Side-chain changes in a nanobody modelled against a Pcc1-like KEOPS subunit

Target, the KEOPS complex Pcc1-like subunit of a Candidatus Bathyarchaeota archaeon (possibly one domain of it): MSTKELRKITVEIPFKNEDTALIIYKSILPEITNKKSRRNQVKAKIKNNKIILAFYSRKTTMIRALCNSYIRWILSIVKVLEVLSQ

Starting binder, a 116-residue nanobody (VHH): EVQLVESGGGLVQAGGSLRLSCAASGSISSTFIEGWYRQAPGKQRVVVASIFRSGVTAYSNSVKGRFTISRDNAKNTVYLQMNSLKPEDTAVYYCWLQDLSSGDYWGQGTQVTVSS

Predicted complex (target, then binder):
């Protein structure tokens, strides 16, 4: 009945500078820490100008959905920050 | 589904102040970024202020020091305090919310007119 094989995808996202990476990291961190699912996990760390995301799930379709949601959201933040730097 | 309703626009003389409000209602699974855009006559809609989930705020150079974005979590409302208004601030102001799960939502806009 139960197969406990967790699948993992790791994504490294470089940003223009450390300030941009930090703003984005601080923006996503509350979602990661406050909406933790026992079946689906998103972990994040920041190193210099990079954010490293790891996605865990038993289902590949769920990993794709999680990854797409976070990447779409991060791109929206980047777009806002680019406009506001003008 | 999320609905955003702006209020607080109007006519004001240069140097004056206005406070815009944006009340959010409906099902929001998460609120990660909110902001105010404006569209002046004949121009593109551009973001002027944003508030991130972390509490960090960011402003366009044209409004920095004059405008302040804030939110009241109990009322699910975002505010834009606009001080030292200039005729160049004349525009329709839209509130905007991006939810992680469901994408972008926009208010219908509130007119701000600054007379010289």
């Amino acid at each position: 009945m139960s197969t406990k094989e967790l699948r993992k995808i790791t994504v490294e996202i470089p940003f223009k500078n450390e300030d941009t990476a930090l703003i984005i990291y601080k923006s996503i961190l509350p979602e990661i820490t406050n909406k933790k699912s026992r079946r689906n996990q998103v972990k994040a760390k920041i190193k210099n100008n990079k954010i490293i995301l790891a996605f865990y799930s038993r289902k590949t379709t769920m990993i794709r959905a999680l990854c797409n949601s976070y990447i779409r959201w991060i791109l929206s933040i980047v777009k806002v920050l680019e406009v506001l730097s003008q | 589904e999320v609905q955003l309703v702006e209020s607080g626009g109007g006519l004001v003389q240069a140097g004056g102040s206005l406070r815009l409000s944006c009340a959010a209602s409906g099902s929001i699974s998460s609120t990660f970024i909110e902001g105010w855009y404006r569209q002046a006559p004949g121009k593109q809609r551009v973001v002027v202020a944003s508030i991130f989930r972390s509490g960090v705020t960011a402003y366009s150079n044209s409004v920095k020091g004059r405008f302040t974005i804030s939110r009241d979590n109990a009322k699910n409302t975002v505010y834009l305090q606009m001080n030292s208004l200039k005729p160049e601030d004349t525009a329709v102001y839209y509130c905007w919310l991006q939810d992680l799960s469901s994408g972008d939502y926009w208010g219908q806009g509130t007119q701000v007119t600054v007379s010289s």

The site was a helical surface with hydrophobic residues (Ile23, Trp73, Ile77, Val80, Leu81, Val83, Leu84) and charged or polar ones (Lys26, Ser27, Glu31, Ser69, Arg72, Ser76). The starting binder met it with all three CDR loops and part of the framework. Residues are numbered sequentially along each chain, not by an antibody scheme.

All structures and outcomes here were computed, and no affinity was measured. Each mutant was built on, and compared with, the best design up to that point, called the incumbent.

1. R53G improved the modelled interface and was kept. Arg53 in CDR2 had rested on target Pro30 and formed a salt bridge with target Glu31, whereas glycine only grazed target Ser27. Binder Thr31 gained a hydrogen bond to the backbone of target Glu31. Removing the long side chain may have let the loops settle better, outweighing the lost charge pair.

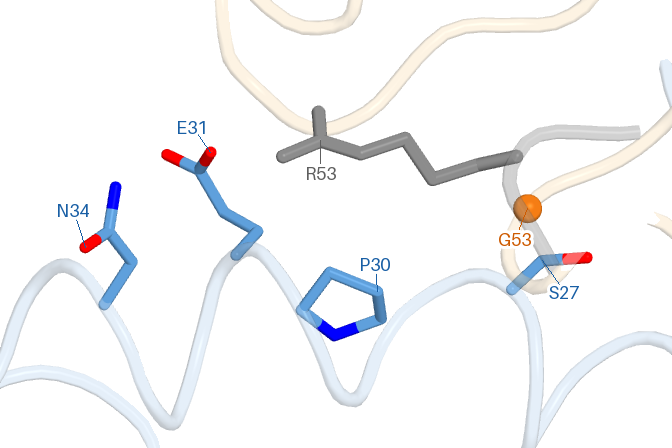
R53G near target Ser27, Pro30 and Glu31, with the old side chain in gray, the new one in orange and target residues in blue. Throughout, dashed lines are the polar contacts of just the one model drawn; the text goes by what most predictions agree on, which may be fewer bonds.

2. S101G left the modelled interface about the same and was not adopted. Serine and glycine at this CDR3 position both only brushed target Arg72, so the hydroxyl apparently contributed little.

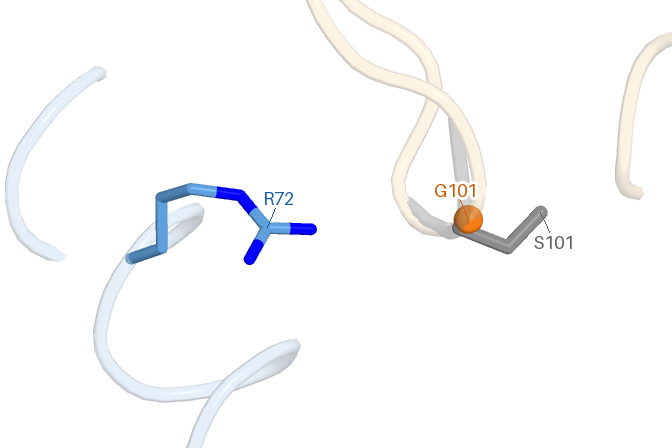
S101G beside target Arg72.

3. With S54R+L100R+S102F, the modelled interface improved, and the mutant became the incumbent. Leu100 in CDR3 had lain against target Glu31, Ser69, Tyr70 and Trp73, with a backbone hydrogen bond to Arg72. Arg100 formed a salt bridge with Glu31, hydrogen-bonded to Ser69 and still leaned on Trp73, a plausible fit for a long cationic side chain between an acid and an aromatic ring. Neither Arg54 in CDR2 nor Phe102 in CDR3 held a steady contact, and binder Val56 took over from Ser54 against target Lys26. Binder Thr31 and Asn61 lost hydrogen bonds to the target backbone. No single change could be credited.

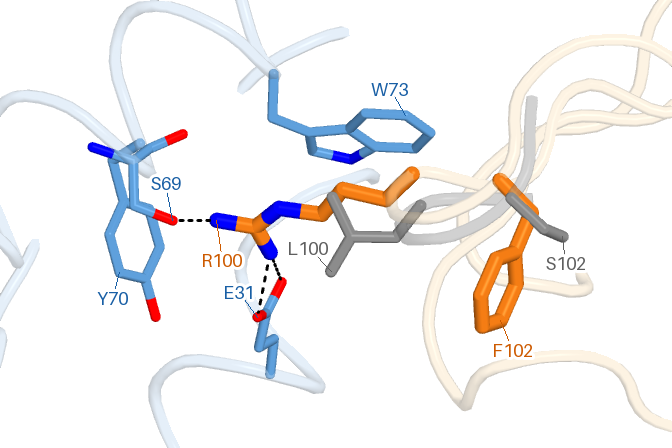
L100R and S102F near target Glu31, Ser69, Tyr70 and Trp73, with the old binder laid onto the new pose.

4. Y59A made no appreciable difference to the modelled interface, and the incumbent stayed. Tyr59 in CDR2 was in marginal contact with target Leu84, as was alanine, which suggested that the ring did little at the interface.

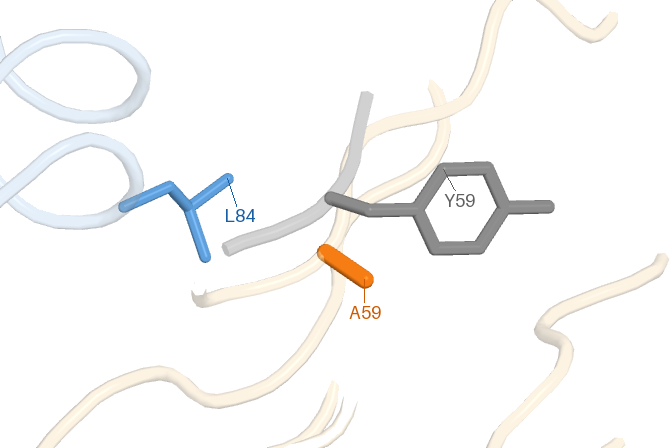
Y59A beside target Leu84.

5. Q98L+G103N improved the modelled interface greatly, and both CDR3 changes were carried forward. Gln98 had skimmed target Trp73 and Ser76, Leu98 skimmed only Ser76, and position 103 had no stable contact in either form. The larger differences lay in CDR1: binder Phe32 gained packing on target Trp73 and Ile77, while binder Ile33 moved from Trp73 to Val80. Binder Thr31 also left Trp73, and Arg100 lost its hydrogen bond to target Ser69. The benefit was probably indirect, through reseating of the loops.

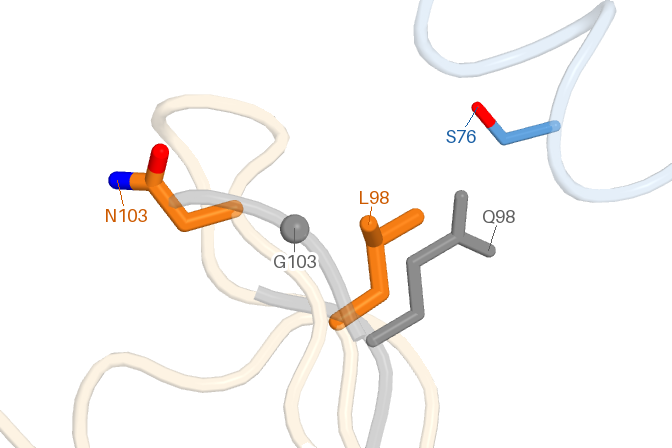
Q98L and G103N, shown with target Ser76.

6. The modelled interface deteriorated with S50Y, which was discarded. Ser50 in CDR2 had only just reached target Val80 and Leu84. Tyrosine packed against both, and binder Phe52 gained contact with target Ser27, but binder Ile33 and Val47 lost target Val80 and binder Val46 lost target Val83. The ring seemed to displace existing hydrophobic contacts.

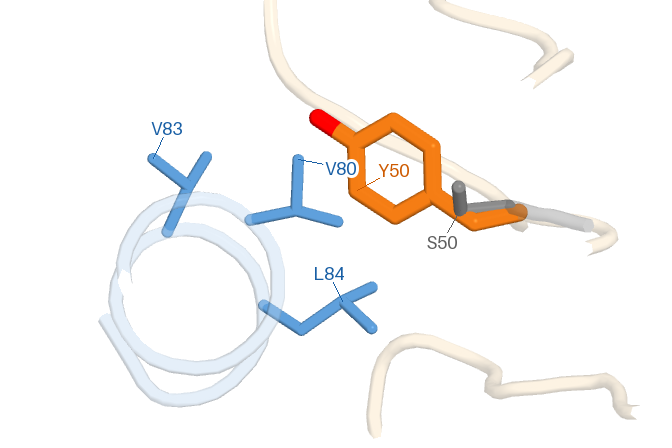
S50Y near target Val80, Val83 and Leu84.

7. A58L caused a large deterioration of the modelled interface and was dropped. Ala58 in CDR2 had lightly touched target Leu81 and Leu84, and leucine pressed on Ile23 and Leu84. Meanwhile binder Phe52 lost target Ile23, and framework Val46 and Val47 lost target Val83 and Val80, respectively. Although leucine matched the patch chemically, its bulk probably held its neighbours away.

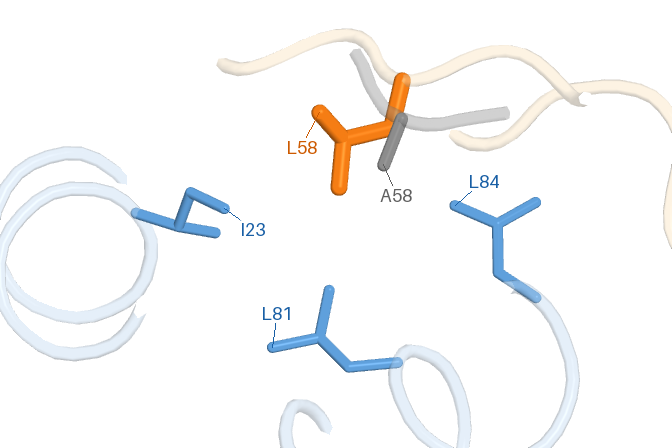
A58L near target Ile23, Leu81 and Leu84.

8. Under F52W the modelled interface deteriorated sharply, so the incumbent was retained. Phe52 in CDR2 had sat among target Ile23, Ile77, Val80 and Leu81. The mutant could not be placed reliably, leaving no new contacts to interpret. The larger indole may not have fitted a space suited to a phenyl ring.

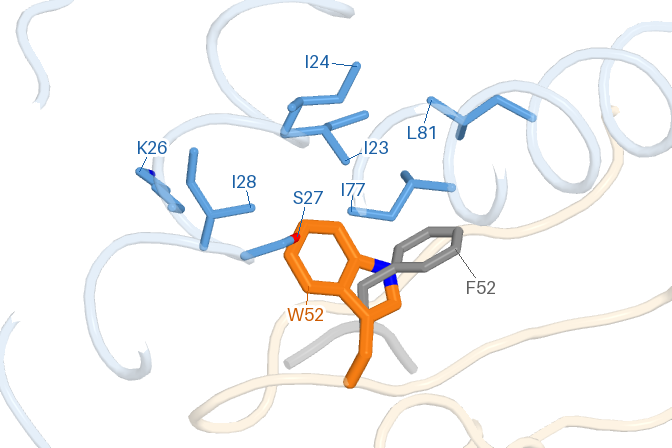
F52W near target Ile23, Ser27, Ile77 and Leu81, with the mutant laid onto the incumbent's pose.

9. F32L yielded an improved modelled interface and a new incumbent. Phe32 in CDR1 had contacted target Glu31, Trp73 and Ile77. Leucine packed on Trp73 alone and added a backbone hydrogen bond to it, perhaps because the smaller side chain allowed a closer approach. There were apparent costs: binder Val56 left target Ile23, and binder Arg100 lost packing on target Glu31 and a backbone hydrogen bond to Trp73, while coming near the like charge of target Lys35.

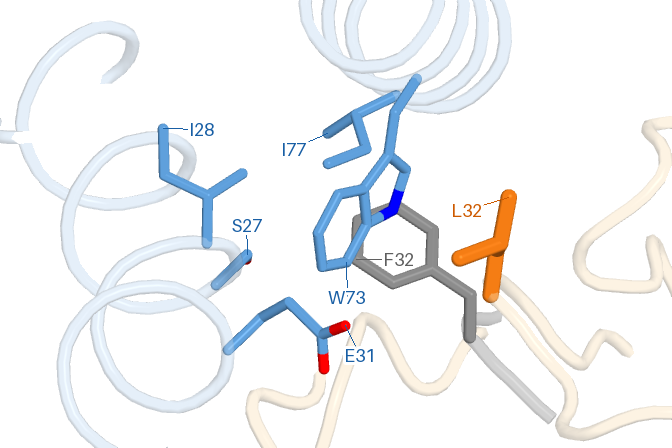
F32L near target Glu31, Trp73 and Ile77.

10. L32I+A58V+F102Y made the modelled interface deteriorate and was not kept. Ile32 stayed on target Trp73 without leucine's backbone hydrogen bond. Val58 packed on target Ile23, Leu81 and Leu84, but binder Val46 lost target Val83, as it had with Leu58. Phe102 had by now settled against target Ser69, Arg72 and Trp73; tyrosine gave up Ser69 and hydrogen-bonded to the Trp73 backbone. Crowding at 58 and the lost bond at 32 were both possible causes.

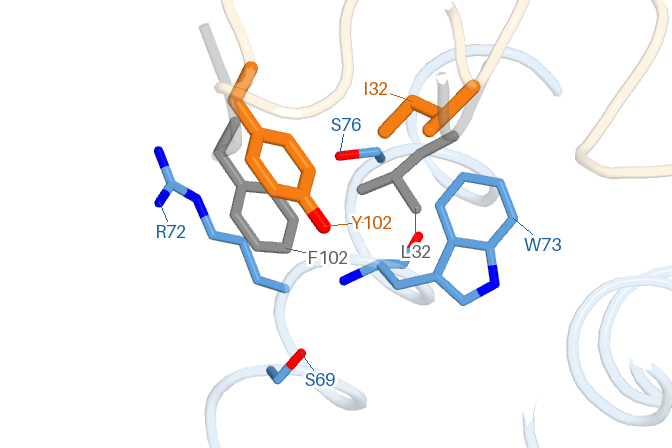
F102Y and L32I near target Ser69, Arg72, Trp73 and Ser76.

11. For F52L+V56S, the modelled interface deteriorated severely, and neither change was retained. No dependable binding pose emerged. The pair had removed the ring from the target's Ile23, Ile77, Val80 and Leu81 cluster and replaced the valine lying on target Lys26 and Ser27 with a small polar residue. Either loss of nonpolar surface in CDR2 could have been responsible.

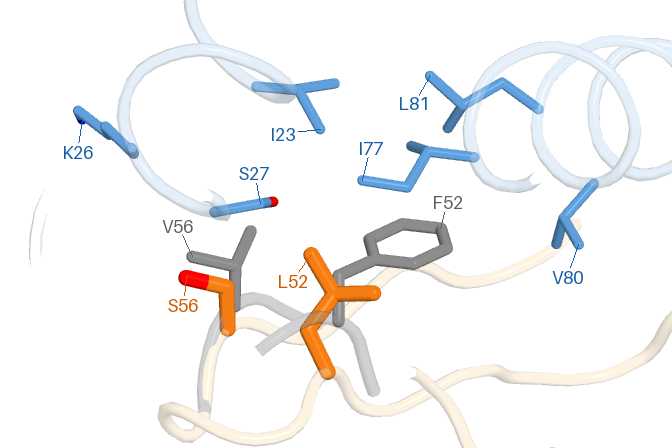
F52L and V56S near target Ile23, Lys26, Ser27 and Ile77, with the mutant laid onto the incumbent's pose.

12. L32F+R100L+F102S, which restored three starting residues, led to a steep deterioration of the modelled interface and was rejected. Phe32 contacted target Trp73 and Ile77 but lacked the backbone hydrogen bond. Leu100 packed on target Glu31 and Trp73 and bonded to Trp73 through its backbone; it avoided the like charge of target Lys35 but could not form the salt bridge. Ser102 scarcely reached target Arg72 and Trp73, which the ring had covered. Binder Val56 regained target Ile23. The salt bridge and the ring may both have mattered, but their effects were not separated.

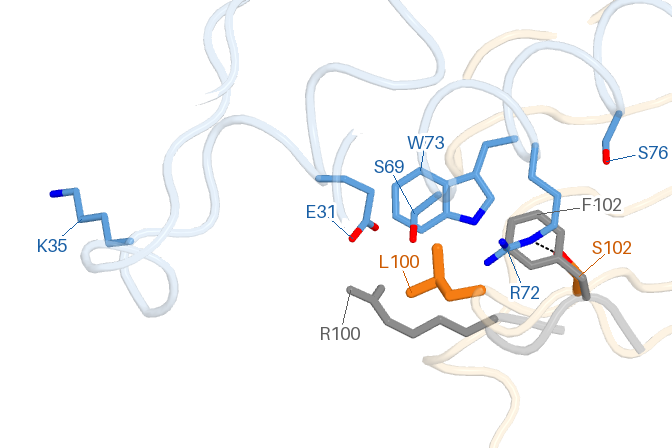
R100L and F102S near target Glu31, Lys35, Arg72 and Trp73.

13. The modelled interface deteriorated heavily with I33Y+F52I, and the incumbent stood. Ile33 in CDR1 had lain on target Ser76, Ile77 and Val80, sharing the last two with binder Phe52. The mutant had no trustworthy pose. Enlarging one side chain while shrinking the other probably spoiled their joint fit, although either change might have sufficed.

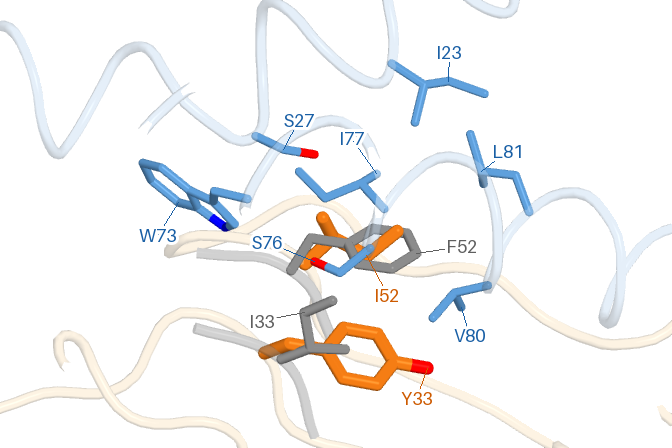
F52I and I33Y near target Ile23, Ser76, Ile77 and Val80.

14. G55D improved the modelled interface and was adopted. Neither glycine nor aspartate at this CDR2 position made lasting contact with the target, so the contacts did not explain the gain. An effect on loop shape or overall charge was possible.

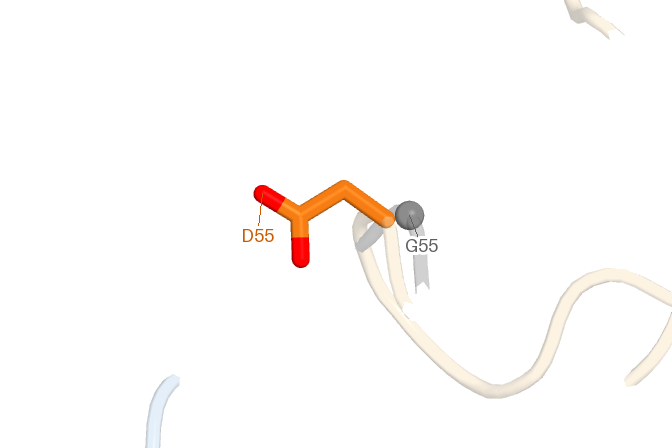
G55D, with no target residue close enough to be drawn.

15. L32F+F52M+Y59F resulted in a deterioration of the modelled interface and was set aside. Phe32 lost the backbone hydrogen bond and only grazed target Trp73. Met52 lay on target Ser27 instead of the hydrophobic cluster, and Phe59, like tyrosine, hardly met target Leu84. Binder Thr31 gained contacts with target Glu31 and Trp73, including a hydrogen bond to Glu31, but binder Ile33, Val46 and Val47 lost target Ser76, Val83 and Val80, respectively. The binder appeared to have shifted away from the hydrophobic end of the site.

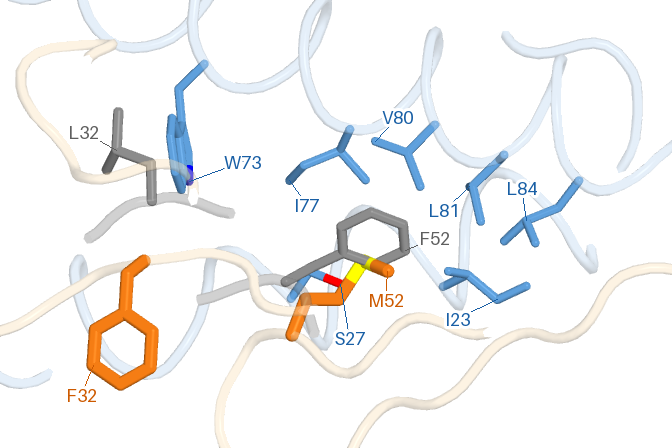
F52M and L32F near target Ile23, Ser27, Trp73 and Ile77.

16. After R54K the modelled interface was essentially unchanged, and arginine was kept. Arg54 in CDR2 now rested on target Pro30, and lysine did likewise. Either long side chain could evidently supply this contact.

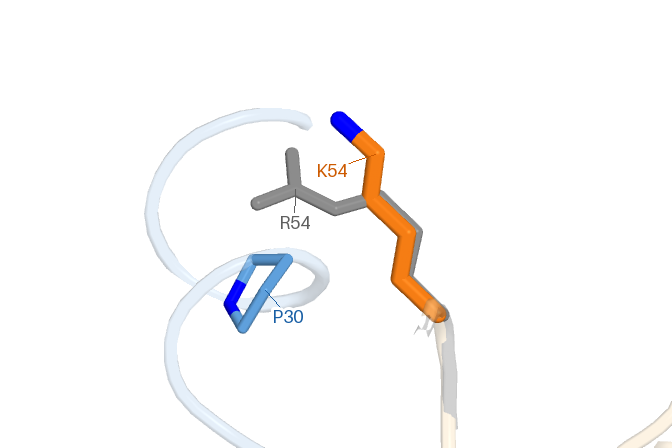
R54K beside target Pro30.

17. With L32F alone, the modelled interface deteriorated, and leucine remained. Phenylalanine reached target Ile77 as well as Trp73 but again lacked the backbone hydrogen bond. Binder Arg100 gained packing on target Trp73, while binder Val56 lost target Ser27 and binder Phe102 lost target Ser69. This isolated reversal supported the preference seen in mutant 9.

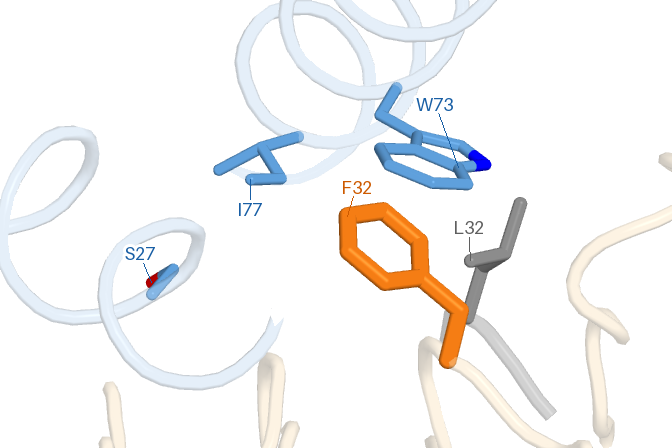
L32F near target Ser27, Trp73 and Ile77.

18. F52W, made on the newer incumbent, again brought a large deterioration of the modelled interface and was discarded. As in mutant 8, no credible pose was found once the phenyl ring in the hydrophobic cluster was enlarged. The intervening changes had apparently made no room for tryptophan.

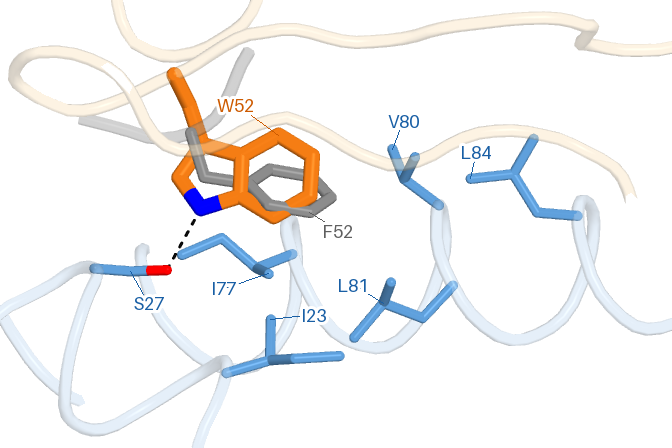
F52W near target Ile23, Ile77, Val80 and Leu81.

19. F52Q caused the modelled interface to deteriorate and did not replace the incumbent. Glutamine kept target Ile77 and reached Ser27 but gave up Ile23, Val80 and Leu81. A polar amide was probably a poor partner for these aliphatic residues, though flexibility may explain why glutamine, like methionine, still allowed a pose.

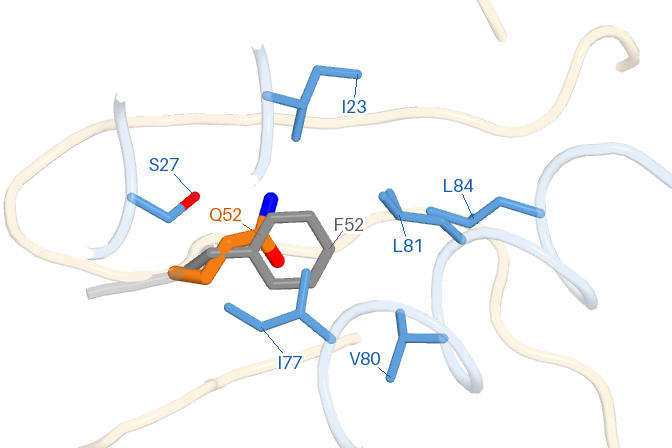
F52Q near target Ile23, Ser27, Ile77, Val80 and Leu81.

Mutant 14 was the best design overall, carrying F32L+R53G+S54R+G55D+Q98L+L100R+S102F+G103N. Its modelled interface was greatly improved over the start and was predicted with confidence.

Final binder: EVQLVESGGGLVQAGGSLRLSCAASGSISSTLIEGWYRQAPGKQRVVVASIFGRDVTAYSNSVKGRFTISRDNAKNTVYLQMNSLKPEDTAVYYCWLLDRSFNDYWGQGTQVTVSS

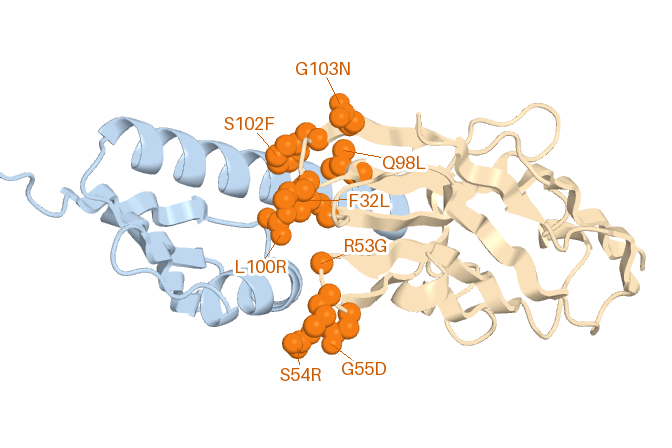
The whole final complex, with the target in pale blue, the binder in pale orange and the side chains that differ from the start as orange spheres.

For this target, the predictions favored a closely fitted hydrophobic core. Binder Phe52 sat among target Ile23, Ile77, Val80 and Leu81, and every mutant that replaced it fared worse. Binder Ile33 and Trp96 extended this core over target Ile77 and Val80, while framework Val46, Val47 and Ser60 covered the stretch from target Val80 to Leu84.

Around target Trp73, the predictions preferred leucine to phenylalanine at binder position 32, where it came with a backbone hydrogen bond. They also favored Arg100, paired with target Glu31, and Phe102, over target Ser69, Arg72 and Trp73, although these were tested only in combination. In CDR2, binder Val56 lay on target Lys26 and Ser27, and either arginine or lysine at 54 served against target Pro30. Gly53, Asp55 and the Leu98 and Asn103 pair helped with little direct contact.

The predictions argued against replacing Phe52 and against adding bulk at binder positions 50 and 58, where larger side chains made contacts of their own but cost the framework its packing on the target.